# Side-chain replacements in a nanobody against a Vibrio acyltransferase

The target was an acyltransferase from the Vibrio harveyi group.

Target sequence: MVKKINLSRFIVKLINKIILSYQNLKLTGDDPVSIYGAFDLVKGEKFSYSNGLSINHNVYINASGGVSLGENVSLSAHCQIISTGLVFKDKKLMNDHYQEEIIIGNNVQIGAGAIVLPGVKICDNVIVAAGAVVSRSIVEPGIYIGVPCRKAS

Starting nanobody (numbered sequentially): EVQLVESGGGLVQAGGSLRLSCAASGRSIVLYDMGWFRQAPGKERTFVARIYGSGGSTYYADSVKGRFTISRDNAKNTVYLQMNSLKPEDTAIYYCAALDRLRDSPEYQYWGQGTQVTVSS

The predicted pose of the binder on its target:
Amino acid sequence: MVKKINLSRFIVKLINKIILSYQNLKLTGDDPVSIYGAFDLVKGEKFSYSNGLSINHNVYINASGGVSLGENVSLSAHCQIISTGLVFKDKKLMNDHYQEEIIIGNNVQIGAGAIVLPGVKICDNVIVAAGAVVSRSIVEPGIYIGVPCRKAS
Amino acid sequence: EVQLVESGGGLVQAGGSLRLSCAASGRSIVLYDMGWFRQAPGKERTFVARIYGSGGSTYYADSVKGRFTISRDNAKNTVYLQMNSLKPEDTAIYYCAALDRLRDSPEYQYWGQGTQVTVSS
Repeated sequence: MVKKINLSRFIVKLINKIILSYQNLKLTGDDPVSIYGAFDLVKGEKFSYSNGLSINHNVYINASGGVSLGENVSLSAHCQIISTGLVFKDKKLMNDHYQEEIIIGNNVQIGAGAIVLPGVKICDNVIVAAGAVVSRSIVEPGIYIGVPCRKAS
Repeated sequence: EVQLVESGGGLVQAGGSLRLSCAASGRSIVLYDMGWFRQAPGKERTFVARIYGSGGSTYYADSVKGRFTISRDNAKNTVYLQMNSLKPEDTAIYYCAALDRLRDSPEYQYWGQGTQVTVSS
């Protein structure tokens, strides 16, 4: 009974290690990345990152328009980095996609469940609070909250 | 702030090849659009090549298309210019430049010291 329980925990740990190792294969860069759970990466060939990147559970990165991350960027659980969308013109949803690059500087945390929209640039030393939506570029260091996000401090 | 140091210039015969390097320090080139410019004696500095963003798209001056190739190695924080089929008119000081992609400015803000390329006939 005790031996069987311990073996099951060992097997689960091994599977989790394999799952995390597989997530690292999605990345084409040479810098080490701290990966805490499964994540999604679309168009990974257009995704660039630097030293100190951490990726938590269920992060979604769509790099169709390009995504570039500086050093020490933290992507918290369920955050979304989305560089593409459908065109809406003359009050009509079009079949065409637009793509706009997202650039995130150094020492930035994207909070759990936060969303970064196409074309956004985030300067160094920013915290995007949990659940915030970054619809416009952030040009001053600080903490940003809400939908749409705004500087809290 | 990023600091740029070019190397690899020298004297070469027409038809030859050179590879220029631009070593960056202080900040990751991931955050920059990188470019090469050149200045012939008595002339204004002119554009040669650039490499954009995370997608690595490239753009070349017409005078160097098909002969020059810009590339980047983010892990080494270095940009390269492979120059093939060199002509005497390619003789110039070659400068590496960086455009901070976080700024809302079209002008390159950071420049290296330059490296001399001389192509003899």

Nothing was measured in the laboratory; every structure and outcome here is a computational prediction.

## Mutant 1: S28D, L31V, R101K

In CDR1, Ser28 hydrogen-bonded to target Ser50, and Leu31 lay against target Gly70 and Gly105. Arg101 in CDR3 formed a salt bridge with target Glu101, hydrogen-bonded to Ser68, packed against Ile103 and bonded through its backbone to Lys121. Together, the replacements were predicted to be strongly deleterious. No reliable complex emerged, and none could be blamed individually. The starting design remained the incumbent, or best so far.

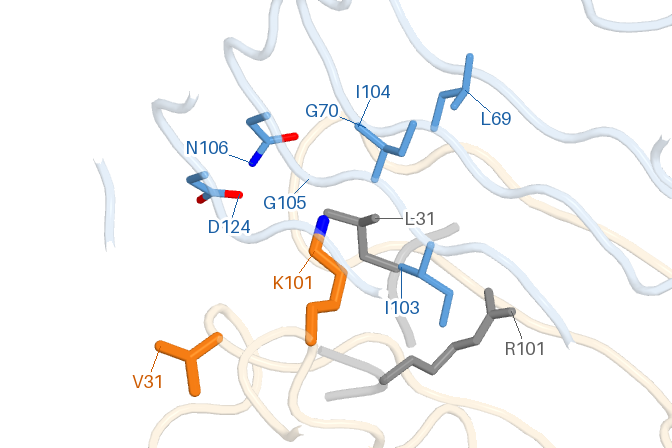
R101K and L31V near target Gly70, Ile103 and Gly105, with old side chains gray, new ones orange and target residues blue. Here and below, any dashes link polar atoms that lie close in one sampled model; the text goes by what most predictions agree on, which may be fewer bonds.

## Mutant 2: S54R

Ser54 in CDR2 hydrogen-bonded to target Glu101 and the backbones of Lys46 and Val67. Arginine brought a predicted loss. It formed a salt bridge with Glu101 and packed against Lys46 and Gly66, but the Val67 bond disappeared, as did binder Val30's packing against target Ser68. The long side chain probably fitted poorly so near the target backbone.

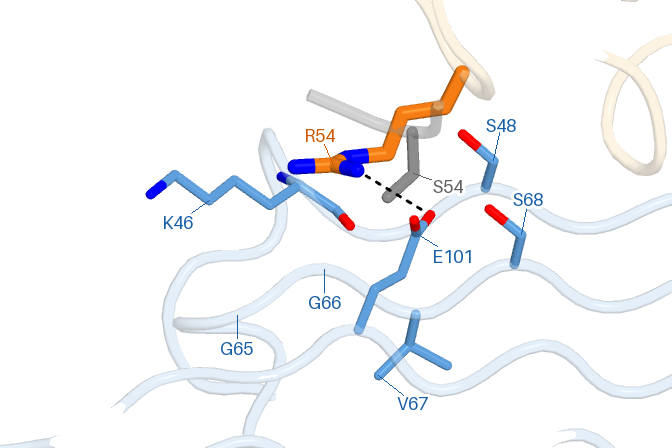
S54R beside target Lys46, Val67 and Glu101.

## Mutant 3: Q109H

Gln109 in CDR3 had no persistent contact with the target. Its replacement was predicted to be neutral and was not kept. Histidine made no lasting contact either, which likely explained the indifference.

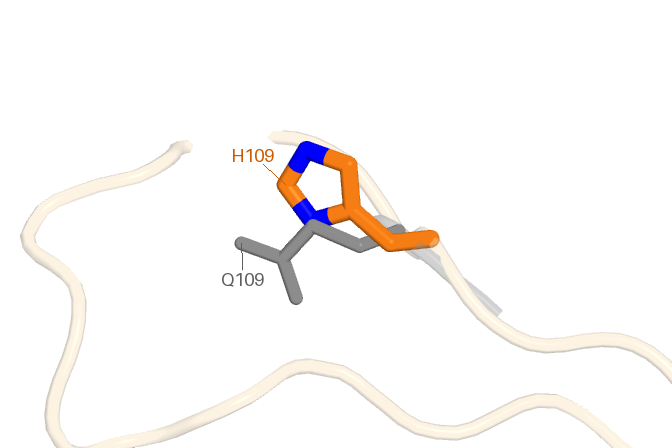
Q109H, with no target residue close enough to draw.

## Mutant 4: R101L

Binder Arg101 reached target Ser68 and Glu101 with its charged tip. Leucine here was predicted to be deleterious. It preserved the Ile103 packing and the backbone bond to Lys121, but lacked both polar side-chain contacts. New backbone bonds from binder Val30 and Gly53 to target Ser68 apparently could not make up for the missing charge pair.

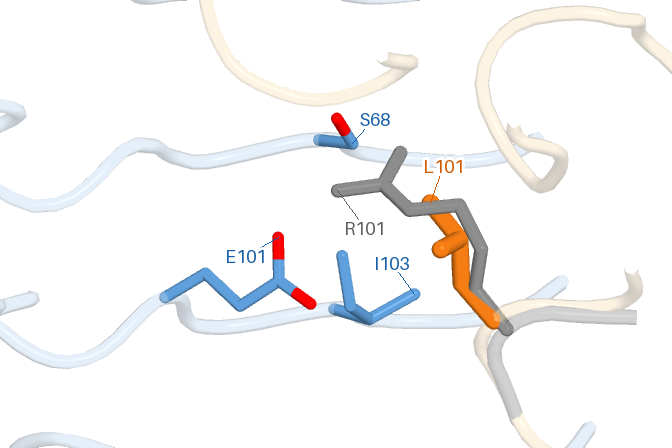
R101L with target Ser68, Glu101 and Ile103.

## Mutant 5: L31I

Binder Leu31 rested on target Gly70 and Gly105. A loss was predicted for its isomer. Isoleucine packed against target Ile103 instead, while binder Ser28 picked up a contact with Glu71. Glycines leave the backbone exposed, and leucine, which branches farther out, may have covered that surface better.

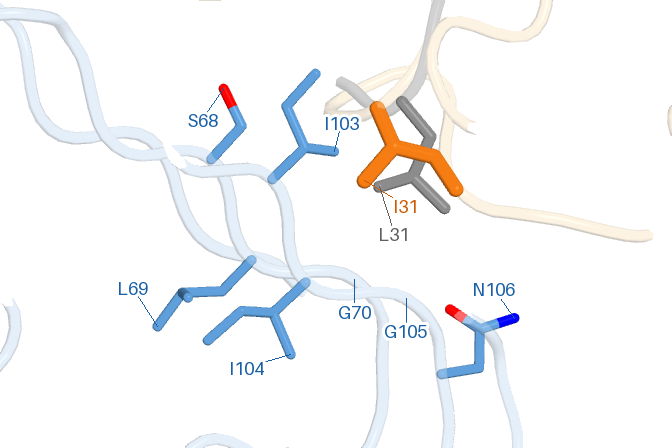
L31I among target Gly70, Ile103 and Gly105.

## Mutant 6: V30W

Val30 in CDR1 packed against target Ser48 and Ser68. Tryptophan produced a large predicted loss. The binder could not be placed with confidence, plausibly because the indole ring needed much more room than valine had occupied.

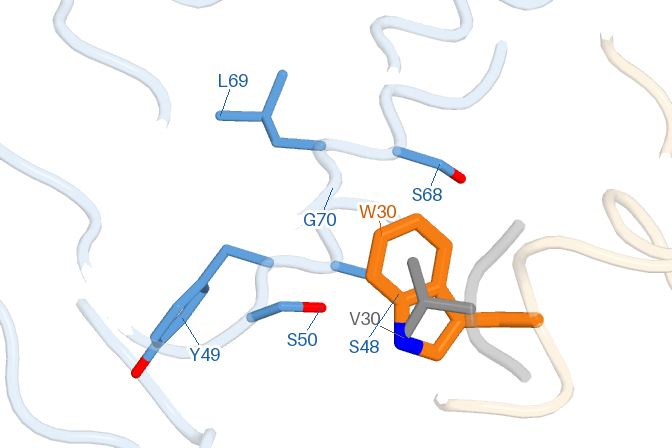
V30W near target Ser48 and Ser68.

## Mutant 7: L31R, G55A, L102V

Binder Leu31 covered the two target glycines, Gly55 in CDR2 grazed target Lys46, and Leu102 in CDR3 packed against target Ile103 and Lys121. This combination was predicted to be severely deleterious, with no dependable binding pose. Charging one packing leucine and shortening the other could each have hurt, but the three effects were inseparable.

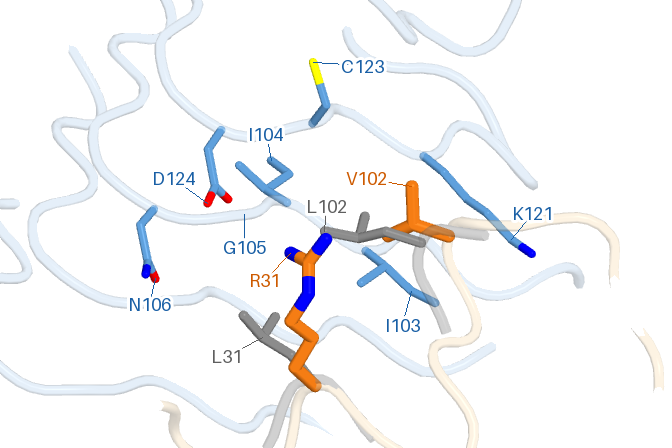
L102V and L31R laid onto the earlier design's pose, near target Ile103, Gly105 and Lys121.

## Mutant 8: R101K

Binder Arg101 contacted target Ser68, Glu101, Ile103 and Lys121. Lysine alone was predicted to be beneficial, and this mutant became the incumbent. It kept the salt bridge, the Ile103 packing and the backbone bond, though not the bond to Ser68. Binder Val30 gained a backbone bond to Ser68, and Ser54 packed against target Gly66. A smaller cationic tip may have let neighboring loops settle closer. In hindsight, mutant 1 had probably suffered from S28D, L31V or both.

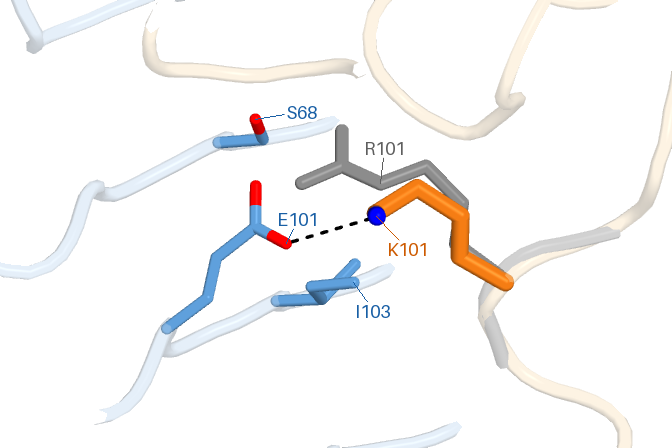
R101K with target Ser68, Glu101 and Ile103.

## Mutant 9: S28T

Binder Ser28 hydrogen-bonded to target Ser50. The prediction for threonine was neutral, so the incumbent stood. The hydroxyl kept its bond, and packing against Ser50 and Glu71 appeared, but binder Val30 lost its backbone bond to target Ser68. These changes may have canceled out.

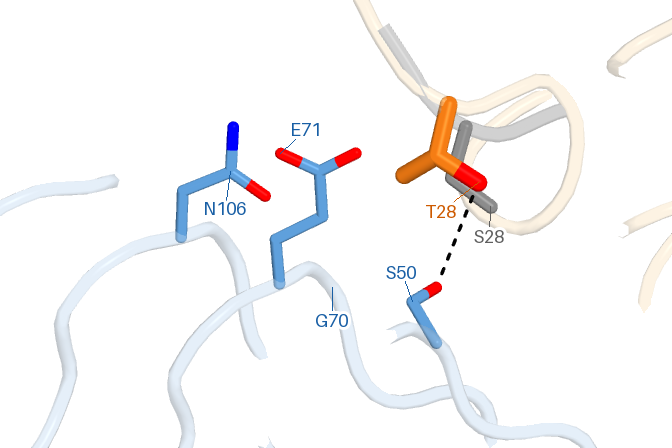
S28T beside target Ser50 and Glu71.

## Mutant 10: S54A, S57N, R103K

In the incumbent, Ser54 hydrogen-bonded to target Ser68 and Glu101 and packed against Gly66 and Glu101. Neither Ser57 in CDR2 nor Arg103 in CDR3 touched the target consistently. The three replacements gave a predicted gain and were all carried forward.

Ala54 nestled against target Lys46, Gly66 and Val67, with backbone bonds to Ser48 and Glu101. Asn57 made no stable contact, and Lys103 only brushed target Lys121. A snugly fitting methyl group at position 54 was a plausible explanation, although no mutant isolated it.

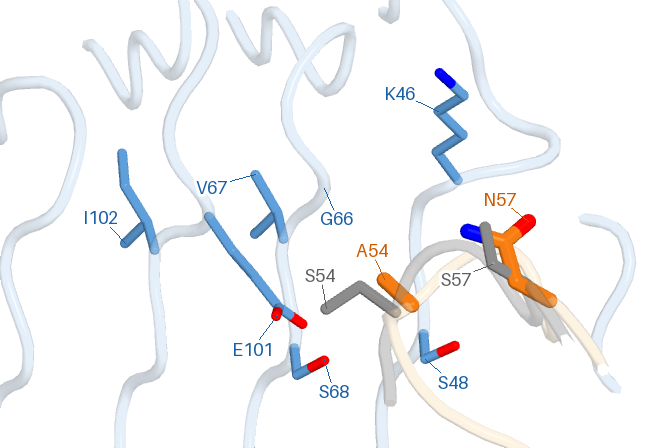
S54A and S57N, with target Lys46, Ser48, Gly66, Val67 and Glu101.

## Mutant 11: K101R

Binder Lys101 now hydrogen-bonded to target Ser68, alongside its contacts with Glu101, Ile103 and Lys121. Restoring arginine was predicted to be deleterious. The Ser68 bond vanished, the other three contacts persisted, and binder Val30 gained packing against Ser68. Lysine had thus been preferred in two backgrounds, suggesting that shape mattered as well as charge.

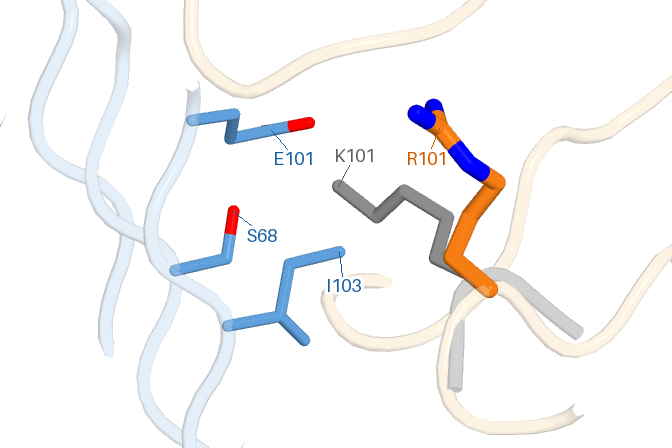
K101R with target Ser68, Glu101 and Ile103.

## Mutant 12: K101W

Binder Lys101 paired with target Glu101 while lying against Ile103. For tryptophan, the predicted loss was large, and no credible complex formed. A rigid, uncharged ring could not supply the salt bridge and was probably too bulky.

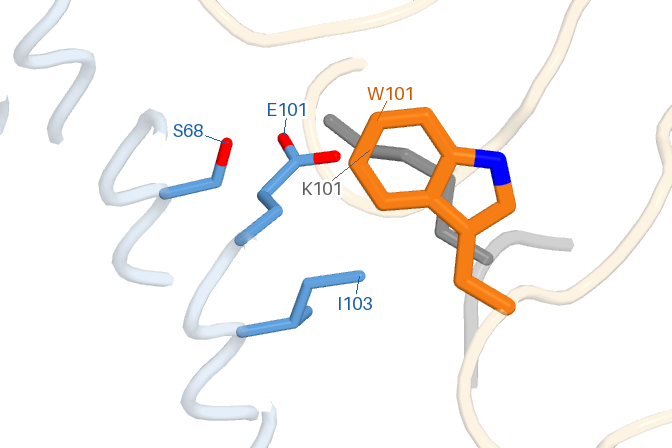
K101W near target Ser68, Glu101 and Ile103.

## Mutant 13: G53N

Gly53 in CDR2 only skimmed target Glu101. Asparagine was predicted to be deleterious. It bonded to target Ser68 and, through a backbone interaction, to Ser48, but neighboring Ala54 lost its contacts with Lys46, Ser48 and Val67. The added side chain seemed to have shifted the loop, costing more than its own bonds returned.

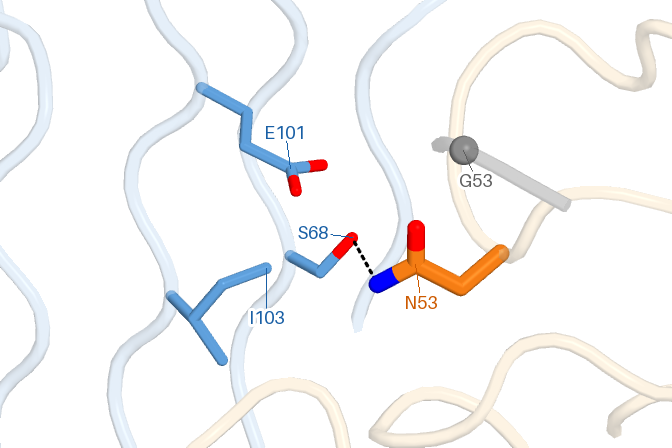
G53N beside target Ser68, Glu101 and Ile103.

## Mutant 14: A54R

Binder Ala54 sat against target Lys46, Gly66 and Val67, with backbone bonds to Ser48 and Glu101. A large loss was predicted with arginine. It lay along target Glu45 to Ser48 and hydrogen-bonded to Thr28, abandoning Gly66, Val67 and Glu101. As in mutant 2, the site appeared to suit a small residue, whatever new contacts a long one found.

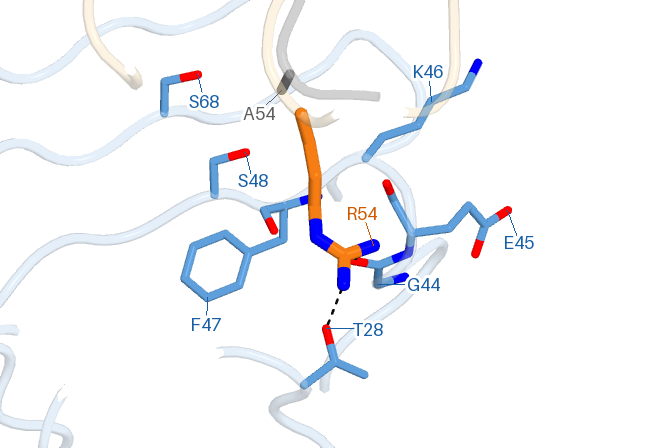
A54R near target Thr28, Glu45, Lys46, Phe47 and Ser48.

## Mutant 15: S28I, V30R, G55T

Binder Ser28 bonded to target Ser50, Val30 packed against Ser48, and Gly55 lightly touched Glu45 and Lys46. Replacing all three was predicted to be highly deleterious, leaving no trustworthy pose. The missing hydroxyl, crowding at position 30 or reduced flexibility at position 55 could each have contributed.

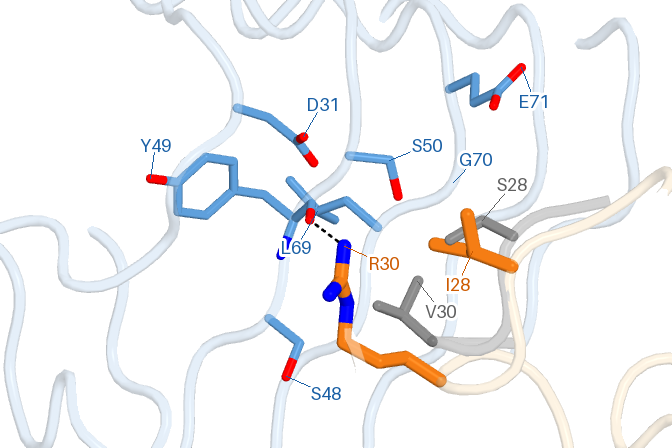
V30R and S28I near target Ser48, Ser50 and Glu71.

## Mutant 16: Y52V

Tyr52 in CDR2 made no sustained contact with the target. Valine yielded a predicted gain, making this mutant the incumbent. It had no sustained contact either, so the contacts did not explain the result; an indirect effect on loop shape was possible.

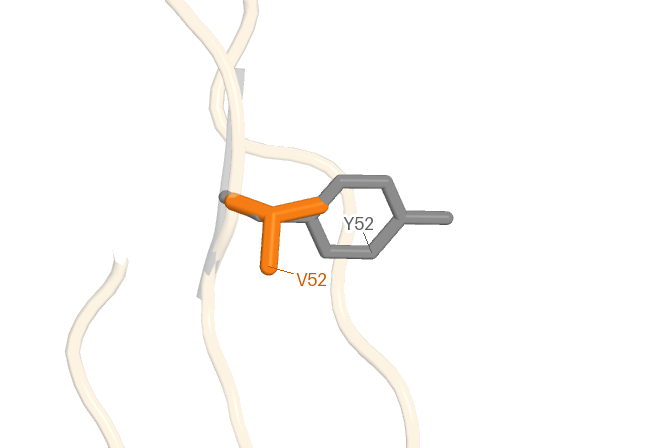
Y52V, with no target residue close enough to draw.

## Mutant 17: R27K, L31M, G55A

Arg27 in CDR1 formed a salt bridge with target Asp124, Leu31 covered Gly70 and Gly105, and Gly55 grazed Glu45 and Lys46. The set was predicted to be strongly deleterious.

Lys27 lost the bridge and merely brushed target Asn106. Met31 packed against Gly70 and Ile103, and Ala55 against Lys46. Binder Ser28 and Ala54 lost their bonds to target Ser50 and Ser48, respectively, and Leu102 left Lys121. Chemically modest replacements had apparently unsettled all three loops, though their shares were unknown.

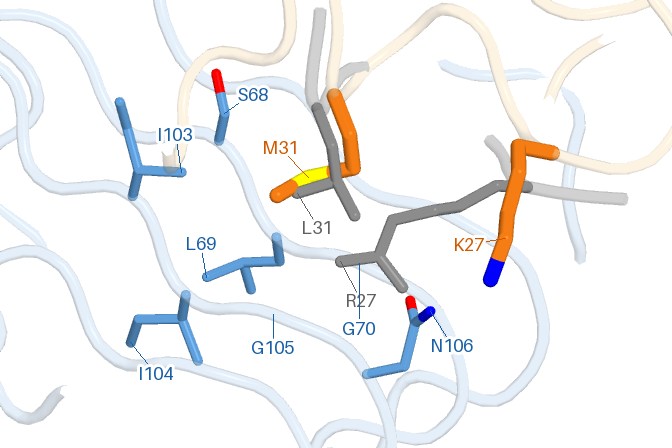
L31M and R27K, with target Gly70, Ile103, Gly105 and Asn106.

## The final design

Mutant 16 was the best overall. It carried Y52V, S54A, S57N, R101K and R103K, and showed a large predicted gain over the start, with a confidently modeled interface.

Final sequence: EVQLVESGGGLVQAGGSLRLSCAASGRSIVLYDMGWFRQAPGKERTFVARIVGAGGNTYYADSVKGRFTISRDNAKNTVYLQMNSLKPEDTAIYYCAALDKLKDSPEYQYWGQGTQVTVSS

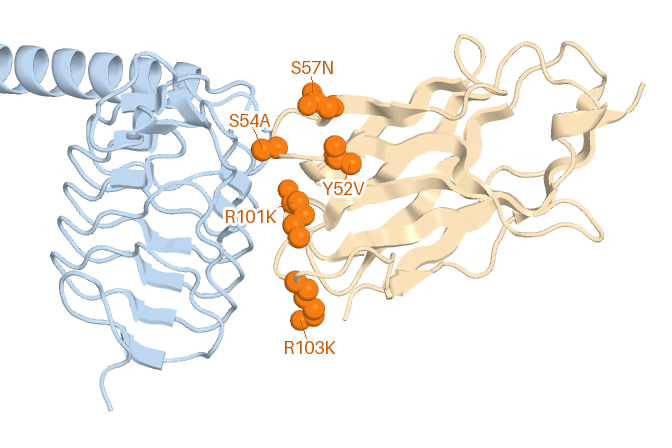
The final complex, with the target pale blue, the binder pale orange and side chains differing from the start as orange spheres.

## What the predictions favored

In CDR3, the predictions favored Lys101, a slender cation that paired with target Glu101 and packed against Ile103; arginine, leucine and especially tryptophan fared worse. Binder Leu102 added packing against target Ile103 and Lys121, and Asp104 formed a salt bridge with Lys121, though neither was tested alone.

In CDR1, they favored a small hydroxyl residue at position 28 for target Ser50, compact Val30 against Ser48 and Ser68, and Leu31 over Gly70 and Gly105. Arg27 bridged to target Asp124, but was only ever replaced in combination.

In CDR2, they favored Gly53 and a small residue at position 54, close to target Lys46, Gly66 and Val67. Val52 was preferred to tyrosine without steadily touching the target.

The changes to avoid were bulk at binder positions 30, 53 and 54, loss of the positive charge at 101, and isoleucine at 31. Extra contacts did not ensure a predicted gain, particularly when they displaced those of a neighbor.